# Shaping a minibinder against a DUF2017 domain

The site on this DUF2017 domain-containing protein poses a problem of mixed chemistry. Its helices and loops place aliphatic and aromatic side chains among charged ones, so a binder must cover greasy surface without leaving buried polar groups unpaired.

Target sequence: MATAFKRKGSRIVARLDDNERAIVRELLDQTRQLLEPSGGSSGDPVEDLLAGLGSAPDPEEVAGRDPALARLLPDGHRGDPEVAAEFRALTEHGLRQRKTANLSTAIEALDQPAHRDRLELDVGQAQALLIGLADVRLALGERLELRSDEDSERLQQELAQAAVDGSQDPRVVIGLYYDFLTWMQESLAGAML

Starting 63-residue minibinder: MRRFRRFSRAEAVPVLFEIIRKFMSGDKPPLSDEELKIYSSVAKSFLERYPRRVFRRIRRRRR

Backbone model:
Amino acid sequence: MATAFKRKGSRIVARLDDNERAIVRELLDQTRQLLEPSGGSSGDPVEDLLAGLGSAPDPEEVAGRDPALARLLPDGHRGDPEVAAEFRALTEHGLRQRKTANLSTAIEALDQPAHRDRLELDVGQAQALLIGLADVRLALGERLELRSDEDSERLQQELAQAAVDGSQDPRVVIGLYYDFLTWMQESLAGAML
Amino acid sequence: MRRFRRFSRAEAVPVLFEIIRKFMSGDKPPLSDEELKIYSSVAKSFLERYPRRVFRRIRRRRR
């Protein structure tokens, strides 16, 4: 059974069983894959480097972009479209790189050997997981169509109804994981204060 | 801890990863009958195992 995060000295500690770890890890990994460059992961370092050159994203690619990726890589400048495109050209590659590195750190923290389901984090790992969970929730929020407070309330009602009468809607299961990650993030943030 | 009563861990986890991958892809392809069975089992197991976590958070917000 998962427990809330608690500060224990210089460490932040919780318990996550094997299934909980695997699901959280998979969600972090899928979110990291959304952030991979257009060429994807080639496995060839020279090809990956060349894919990063000329880092300005194609405006047509941005306009047709996966909405979940757009949530992760928001437009940093909302005024003049030409200024917004130039701002993206200067900043988006770095943002992708930082989010990918951060998600990798969070995944590695979950991959640590667990004794009796204990997850023990130093401050850097806790920060990486906290930010990574926020990124996962942005992507899942888009997939769940959570665009307003009303949408979030509707999801909570759907989850409550499914607890009473069951559901075969895949959205319910993903919504349960979204709610679990929200709790986890709140717990982790609280422990870090 | 390993609470998939209808499925072993070795059976259930790869199918859950595939379901997550399909949902995260944005294509939202239809789930097979087998995937739906695993979804139903996971949802039921999650609600049975963690009802206090979900409802405790909700109850705190209402108070």

All structures are models, and all binding effects are predictions drawn from their interfaces, not measurements. Each step applies swaps to the incumbent, the best binder so far, and is compared with it. The starting design has no reliable modelled pose.

## Step 1

Logged R3P, R49K and R53W. Predicted affinity for the target: improved.

The binder now settles into a pose. Lys49, in helix 2, lies against target Met1 and forms salt bridges with target Asp17 and Glu20. Trp53, in helix 3, packs against target Phe180 and Trp183, while Pro3 makes no lasting contact. An aromatic ring plausibly suits that aromatic patch better than arginine, though no swap is tested alone. All three carry forward.

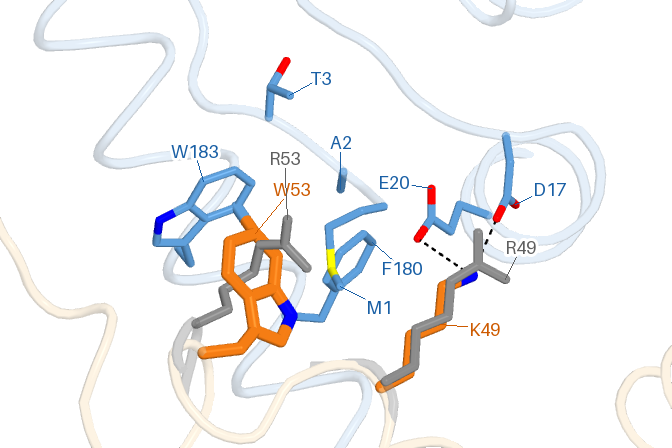
R53W and R49K near target Asp17, Glu20, Phe180 and Trp183, with old side chains gray, new ones orange and target residues blue. In every panel, a dashed line is a polar contact in that particular model; the discussion ignores those that don't recur across predictions.

## Step 2

Predicted binding under R9S, R21M, M24R and L36F is severely impaired.

No dependable pose remains. In the incumbent, Arg9 touches target Asn19, Arg21 touches target Gln30, and Leu36 touches target Gln168. Binder Met24 rests on target Gln30 and Leu140. A charge beside that leucine could be costly, but any of the swaps may contribute. The incumbent stays.

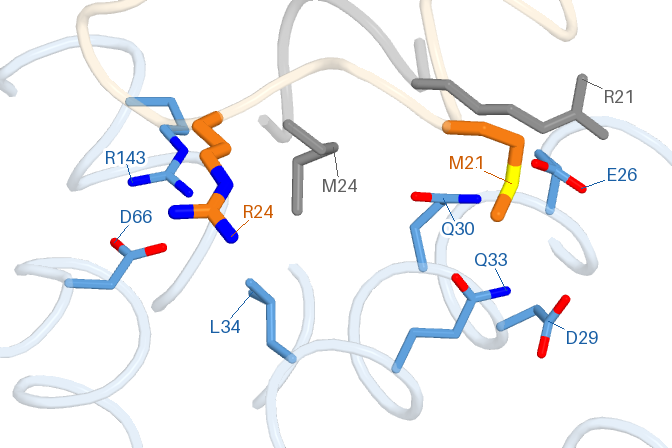
M24R and R21M near target Glu26, Gln30 and Arg143, with the variant laid onto the earlier pose.

## Step 3

The R9E, W53F and I58Y variant is expected to roughly keep the incumbent's affinity.

Glu9 still touches target Asn19 despite the charge reversal. Phe53 covers target Phe180 and Trp183 as tryptophan did, suggesting that the smaller ring suffices. Tyr58 reaches target Gln156 and Ala160, where isoleucine had no steady partner, yet this brings no net benefit. The swaps are not kept.

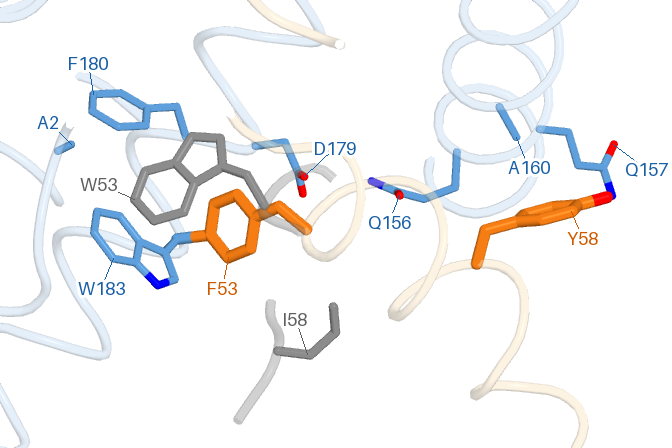
W53F and I58Y near target Gln156, Ala160, Phe180 and Trp183.

## Step 4

In a word, the prediction for F23W, Y39T, W53F and R61Y is better, and by a wide margin.

The pose shifts. Trp23, in helix 1, keeps phenylalanine's contacts with target Arg143 and Ile174, gives up Leu144, and adds Pro170 and Arg171. Thr39 retains tyrosine's contacts with target Pro170 and Val173, and Phe53 adds target Asp179.

In the binder's tail, Arg61 had no steady partner. Tyr61 packs against target Ala134, Arg137 and Leu138, and its backbone hydrogen-bonds to target Tyr178. Anchoring the tail and broadening the ring at 23 are both plausible sources of the gain. All four swaps enter the incumbent.

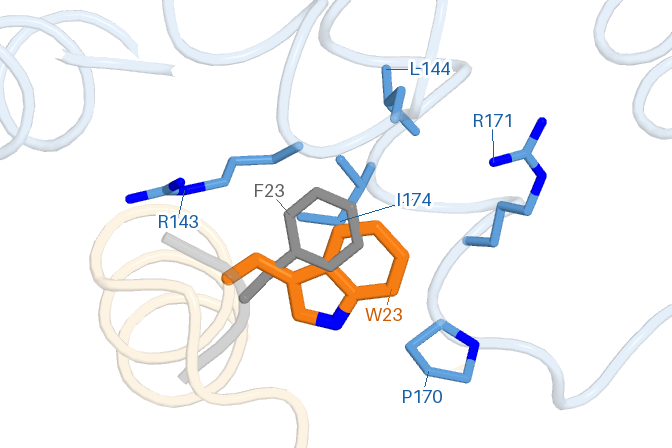
F23W among target Arg143, Leu144, Pro170, Arg171 and Ile174.

## Step 5

Logged L31K, S40L, F53W and Y61M. Predicted affinity: much worsened.

The model no longer places the binder reliably. The swaps remove Leu31 from target Pro170, the Ser40 hydrogen bond to the backbone of target Ser167, and the newly seated Tyr61 ring. Tryptophan at 53 was compatible with the earlier pose, so the other swaps seem likelier causes. None is kept.

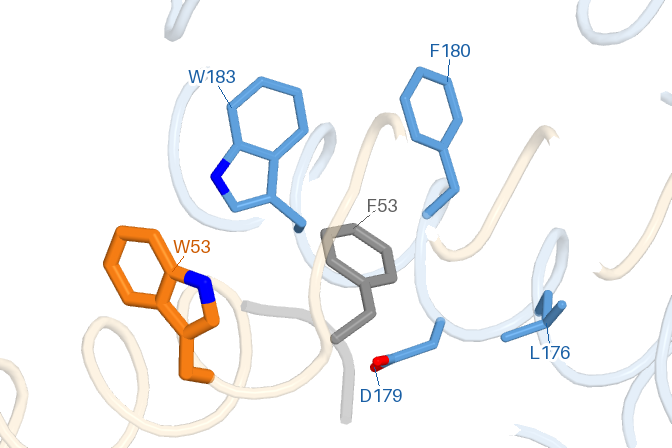
F53W near target Leu176, Asp179, Phe180 and Trp183, with the variant laid onto the earlier pose.

## Step 6

Modelled binding under V42F, Y50H, R59M and R63K is strongly impaired.

Binder Tyr50, in the loop after helix 2, packs against target Met1, Ala2, Glu20 and Phe180, and hydrogen-bonds to Glu20 and the Ala2 backbone. Histidine keeps the Glu20 bond but loses Met1 and the backbone bond.

Phe42 touches target Tyr177 instead of Val173, while binder Leu16 and Phe46 lose Tyr177, which suggests crowding. Met59 and Lys63 lose the tail contacts their arginines made. The incumbent stands.

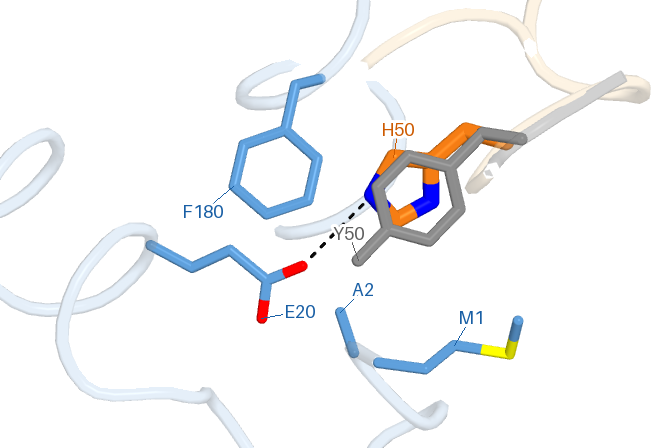
Y50H beside target Met1, Ala2, Glu20 and Phe180.

## Step 7

The Y50N, R56L and R60K variant is predicted to lose much of its affinity.

Asn50 keeps only the hydrogen bond to target Glu20. Leu56 cannot replace arginine's salt bridges to target Asp179 and Glu186, and also leaves Trp183. Lys60 preserves the charge but loses arginine's packing along target Leu146, Arg147 and Ser148. With these contacts weakened together, the damage cannot be apportioned. The variant is dropped.

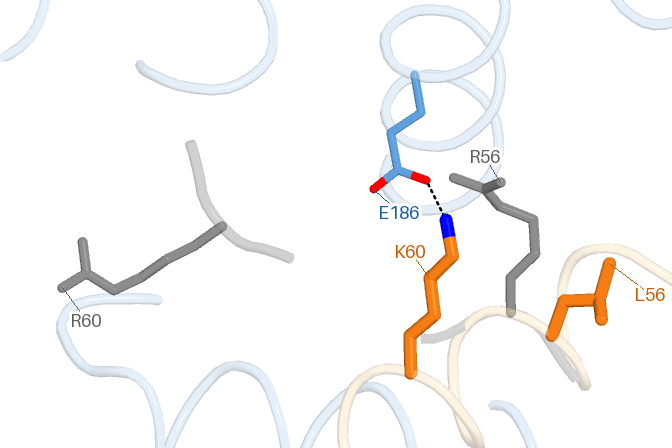
R60K and R56L with target Glu186, the old binder laid onto the new pose.

## Step 8

For R9E and R59G, the one-word forecast is neutral.

Glu9 hydrogen-bonds to target Asn19, which arginine only rested against. Gly59 loses the backbone hydrogen bonds to target Arg137 and Tyr178, and a few neighboring contacts lapse. The contacts do not explain why this costs so little, but the result makes position 59 a weaker suspect in step 6. The incumbent is unchanged.

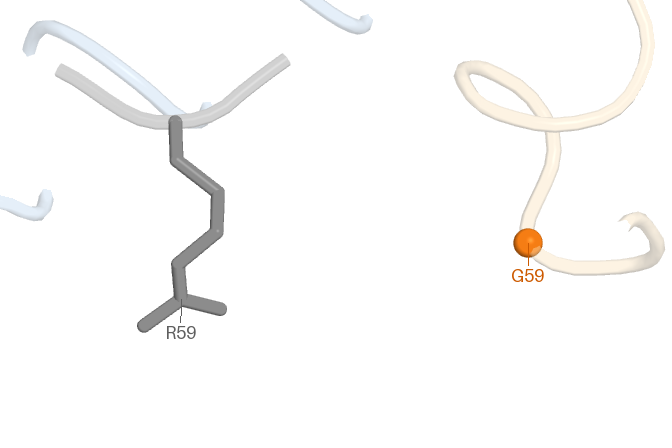
R59G with the old binder laid onto the new pose and no target residue close enough to draw.

## Step 9

Logged K28E and K49M. Computed affinity: sharply worsened.

Binder Lys28, in the loop after helix 1, donates a hydrogen bond to the backbone of target Arg143. Glutamate cannot do this and loses contact. Met49 resembles lysine in length but only grazes target Met1, Asp17 and Glu20, and both salt bridges vanish. Positive charge probably matters at one or both positions, and both lysines stay.

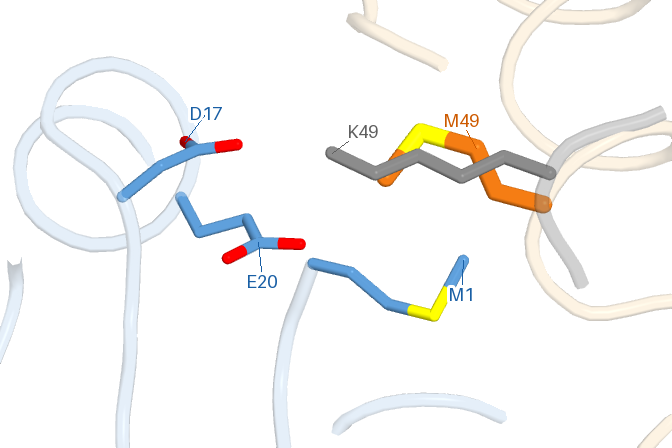
K49M near target Met1, Asp17 and Glu20.

## Step 10

Predicted binding under L16A, W23F, M24L and R60K is impaired.

Ala16 is too short to maintain leucine's packing against target Ile23, Val173 and Tyr177. Phe23 trades target Pro170 for Leu144, Leu24 trades target Thr31 for Ala139, and Lys60 merely brushes target Gln156. Positions 23 and 24 remain well packed, so the losses at 16 and 60 may matter more. Nothing carries forward.

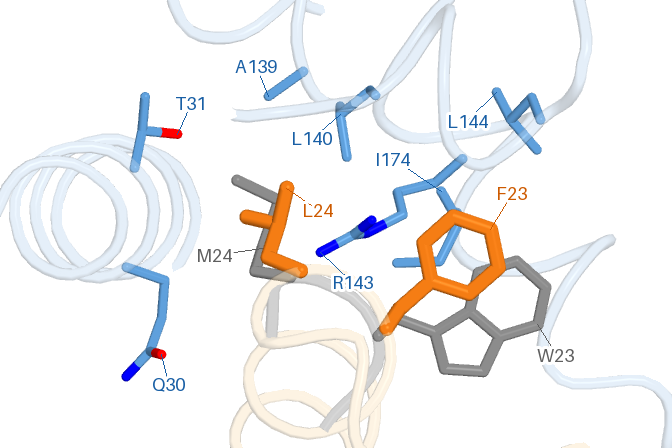
M24L and W23F near target Gln30, Thr31, Leu140, Arg143 and Ile174.

## Step 11

The F46Y, Y61E and R63G variant is expected to lose a great deal of affinity.

Binder Phe46, in helix 2, sits against target Leu176, Tyr177 and Phe180. Tyrosine adds a hydrogen bond to the Leu176 backbone but loses Tyr177. Glu61 and Gly63 make no steady contact, vacating the surface around target Leu138. A carboxylate is probably a poor substitute for a ring on that largely nonpolar patch. The incumbent remains.

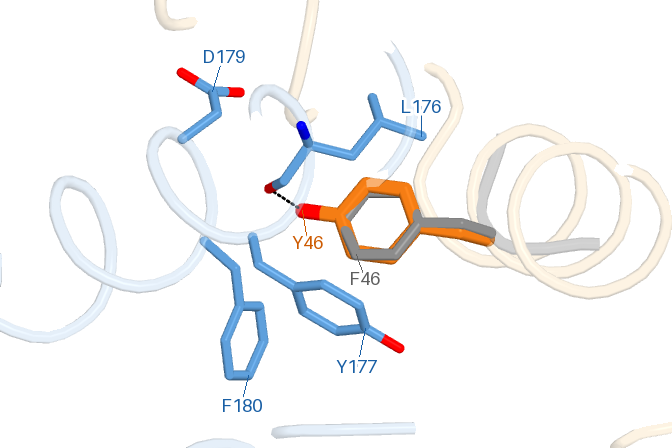
F46Y beside target Leu176, Tyr177, Asp179 and Phe180.

## Step 12

Summed up, L36Y, L47W and F53K are predicted to be far worse.

Tyr36 adds target Ser167 to its Gln168 contact, and Trp47 keeps leucine's partners, target Ala163 and Leu176. Lys53, however, loses target Asp179, Phe180 and Trp183, and the pose shifts. This fits a preference for an aromatic residue at 53, although the extra bulk in helix 2 could also displace the binder. The swaps are discarded.

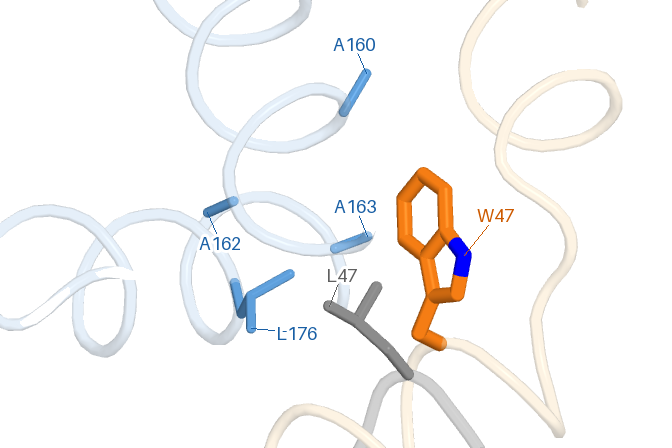
L47W near target Ala160, Ala162, Ala163 and Leu176.

## Step 13

Logged L36K and K37D. Predicted affinity: improved.

Both positions lie early in helix 2, facing target Gln168. Lys36 packs against it as leucine did. Asp37 hydrogen-bonds to it, whereas the former lysine hardly reached it. A carboxylate can accept a bond from the glutamine amide, which may explain the gain even though binder Ser40 loses its bond to target Ser167. The pair joins the incumbent.

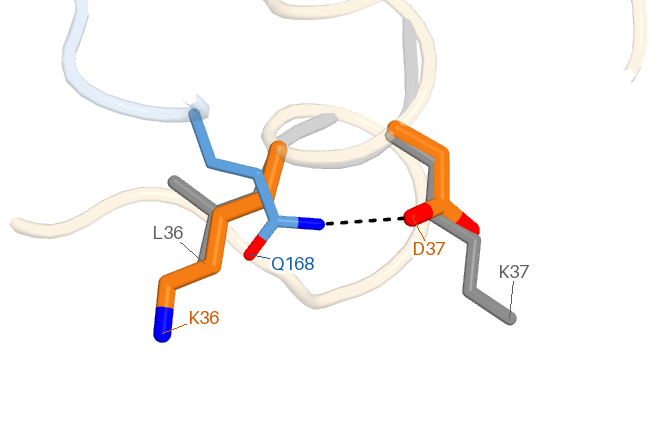
L36K and K37D beside target Gln168.

## Step 14

Binding under G26A and Y50N is predicted to be heavily impaired.

Ala26, in the loop after helix 1, makes only glancing contact with the target, much like glycine. Asn50 loses tyrosine's hydrogen bonds and only skims target Met1 and Glu20. The missing ring is the likelier cause, but contacts of binder Ile19, Trp23 and Met24 also lapse, so alanine may disturb the loop. Neither swap is kept.

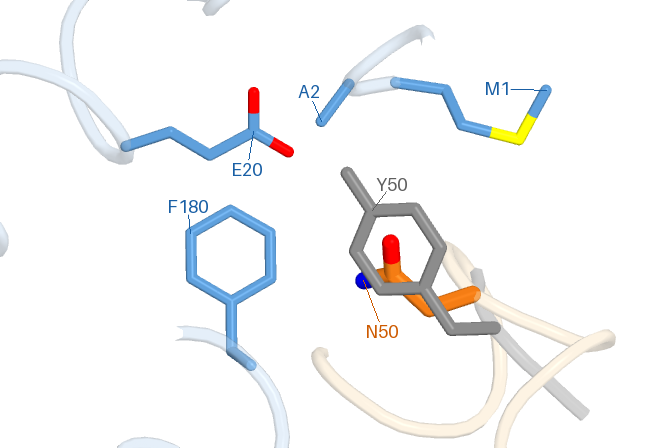
Y50N near target Met1, Ala2, Glu20 and Phe180.

## Step 15

The V42F and Y50F variant is predicted to lose considerable affinity.

Phe42 extends valine's contact with target Val173 to Leu176 and Tyr177, while binder Asp37 loses its bond to target Gln168. Phe50 retains the ring but lacks the hydroxyl. It loses the hydrogen bonds to target Ala2 and Glu20 and makes only faint contact. This suggests that tyrosine's hydroxyl seats its ring, although V42F confounds the comparison, as in step 6. The incumbent holds.

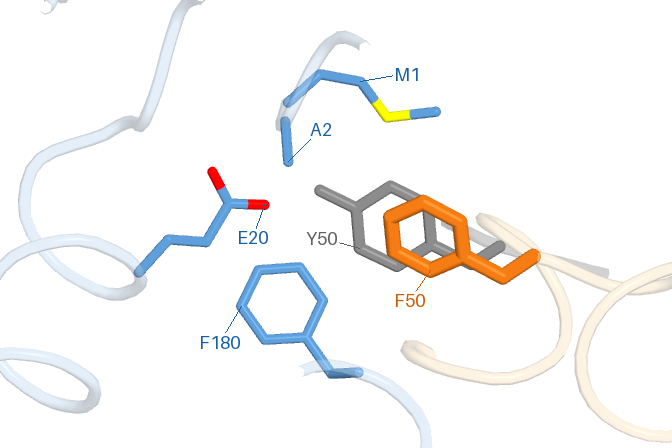
Y50F near target Met1, Ala2, Glu20 and Phe180.

## What the predictions favor

The best design is the step 13 incumbent, combining the swaps of steps 1, 4 and 13. It has a confidently modelled interface and is predicted to bind far better than the start.

Final sequence: MRPFRRFSRAEAVPVLFEIIRKWMSGDKPPLSDEEKDITSSVAKSFLEKYPRFVFRRIRRYRR

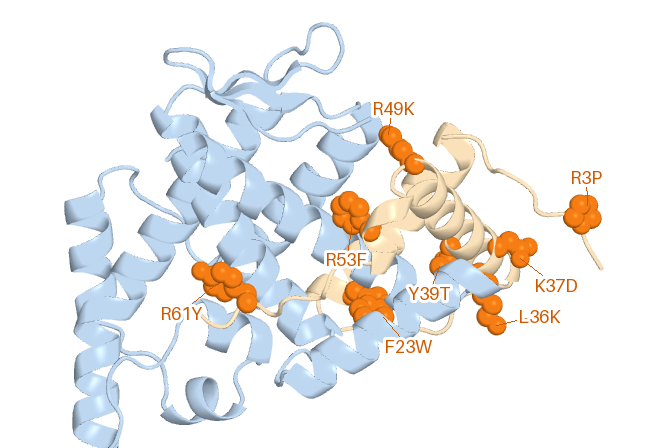
The final complex, with the target pale blue, the binder pale orange and side chains that differ from the start as orange spheres.

Because swaps come in groups, these preferences are inferences. The predictions favor aromatic anchors on the binder: Trp23 by target Pro170 and Ile174, Phe46 and Phe53 around target Phe180, and Tyr61 by target Leu138. Binder Leu16, Met24, Val42 and Leu47 supply the nonpolar packing around them.

Position 50 appears to need both ring and hydroxyl, since every variant replacing its tyrosine fares far worse. The favored polar pairs are binder Lys49 with target Asp17 and Glu20, Arg56 with target Asp179 and Glu186, Lys28 with the target Arg143 backbone, and Asp37 with target Gln168. Arginine holds contacts at binder position 60 that lysine does not, while positions 9 and 59 seem tolerant.

The predictions argue against charges at binder positions 24, 53 and 61, extra bulk at 42 and 47, and trading established salt bridges for nonpolar side chains.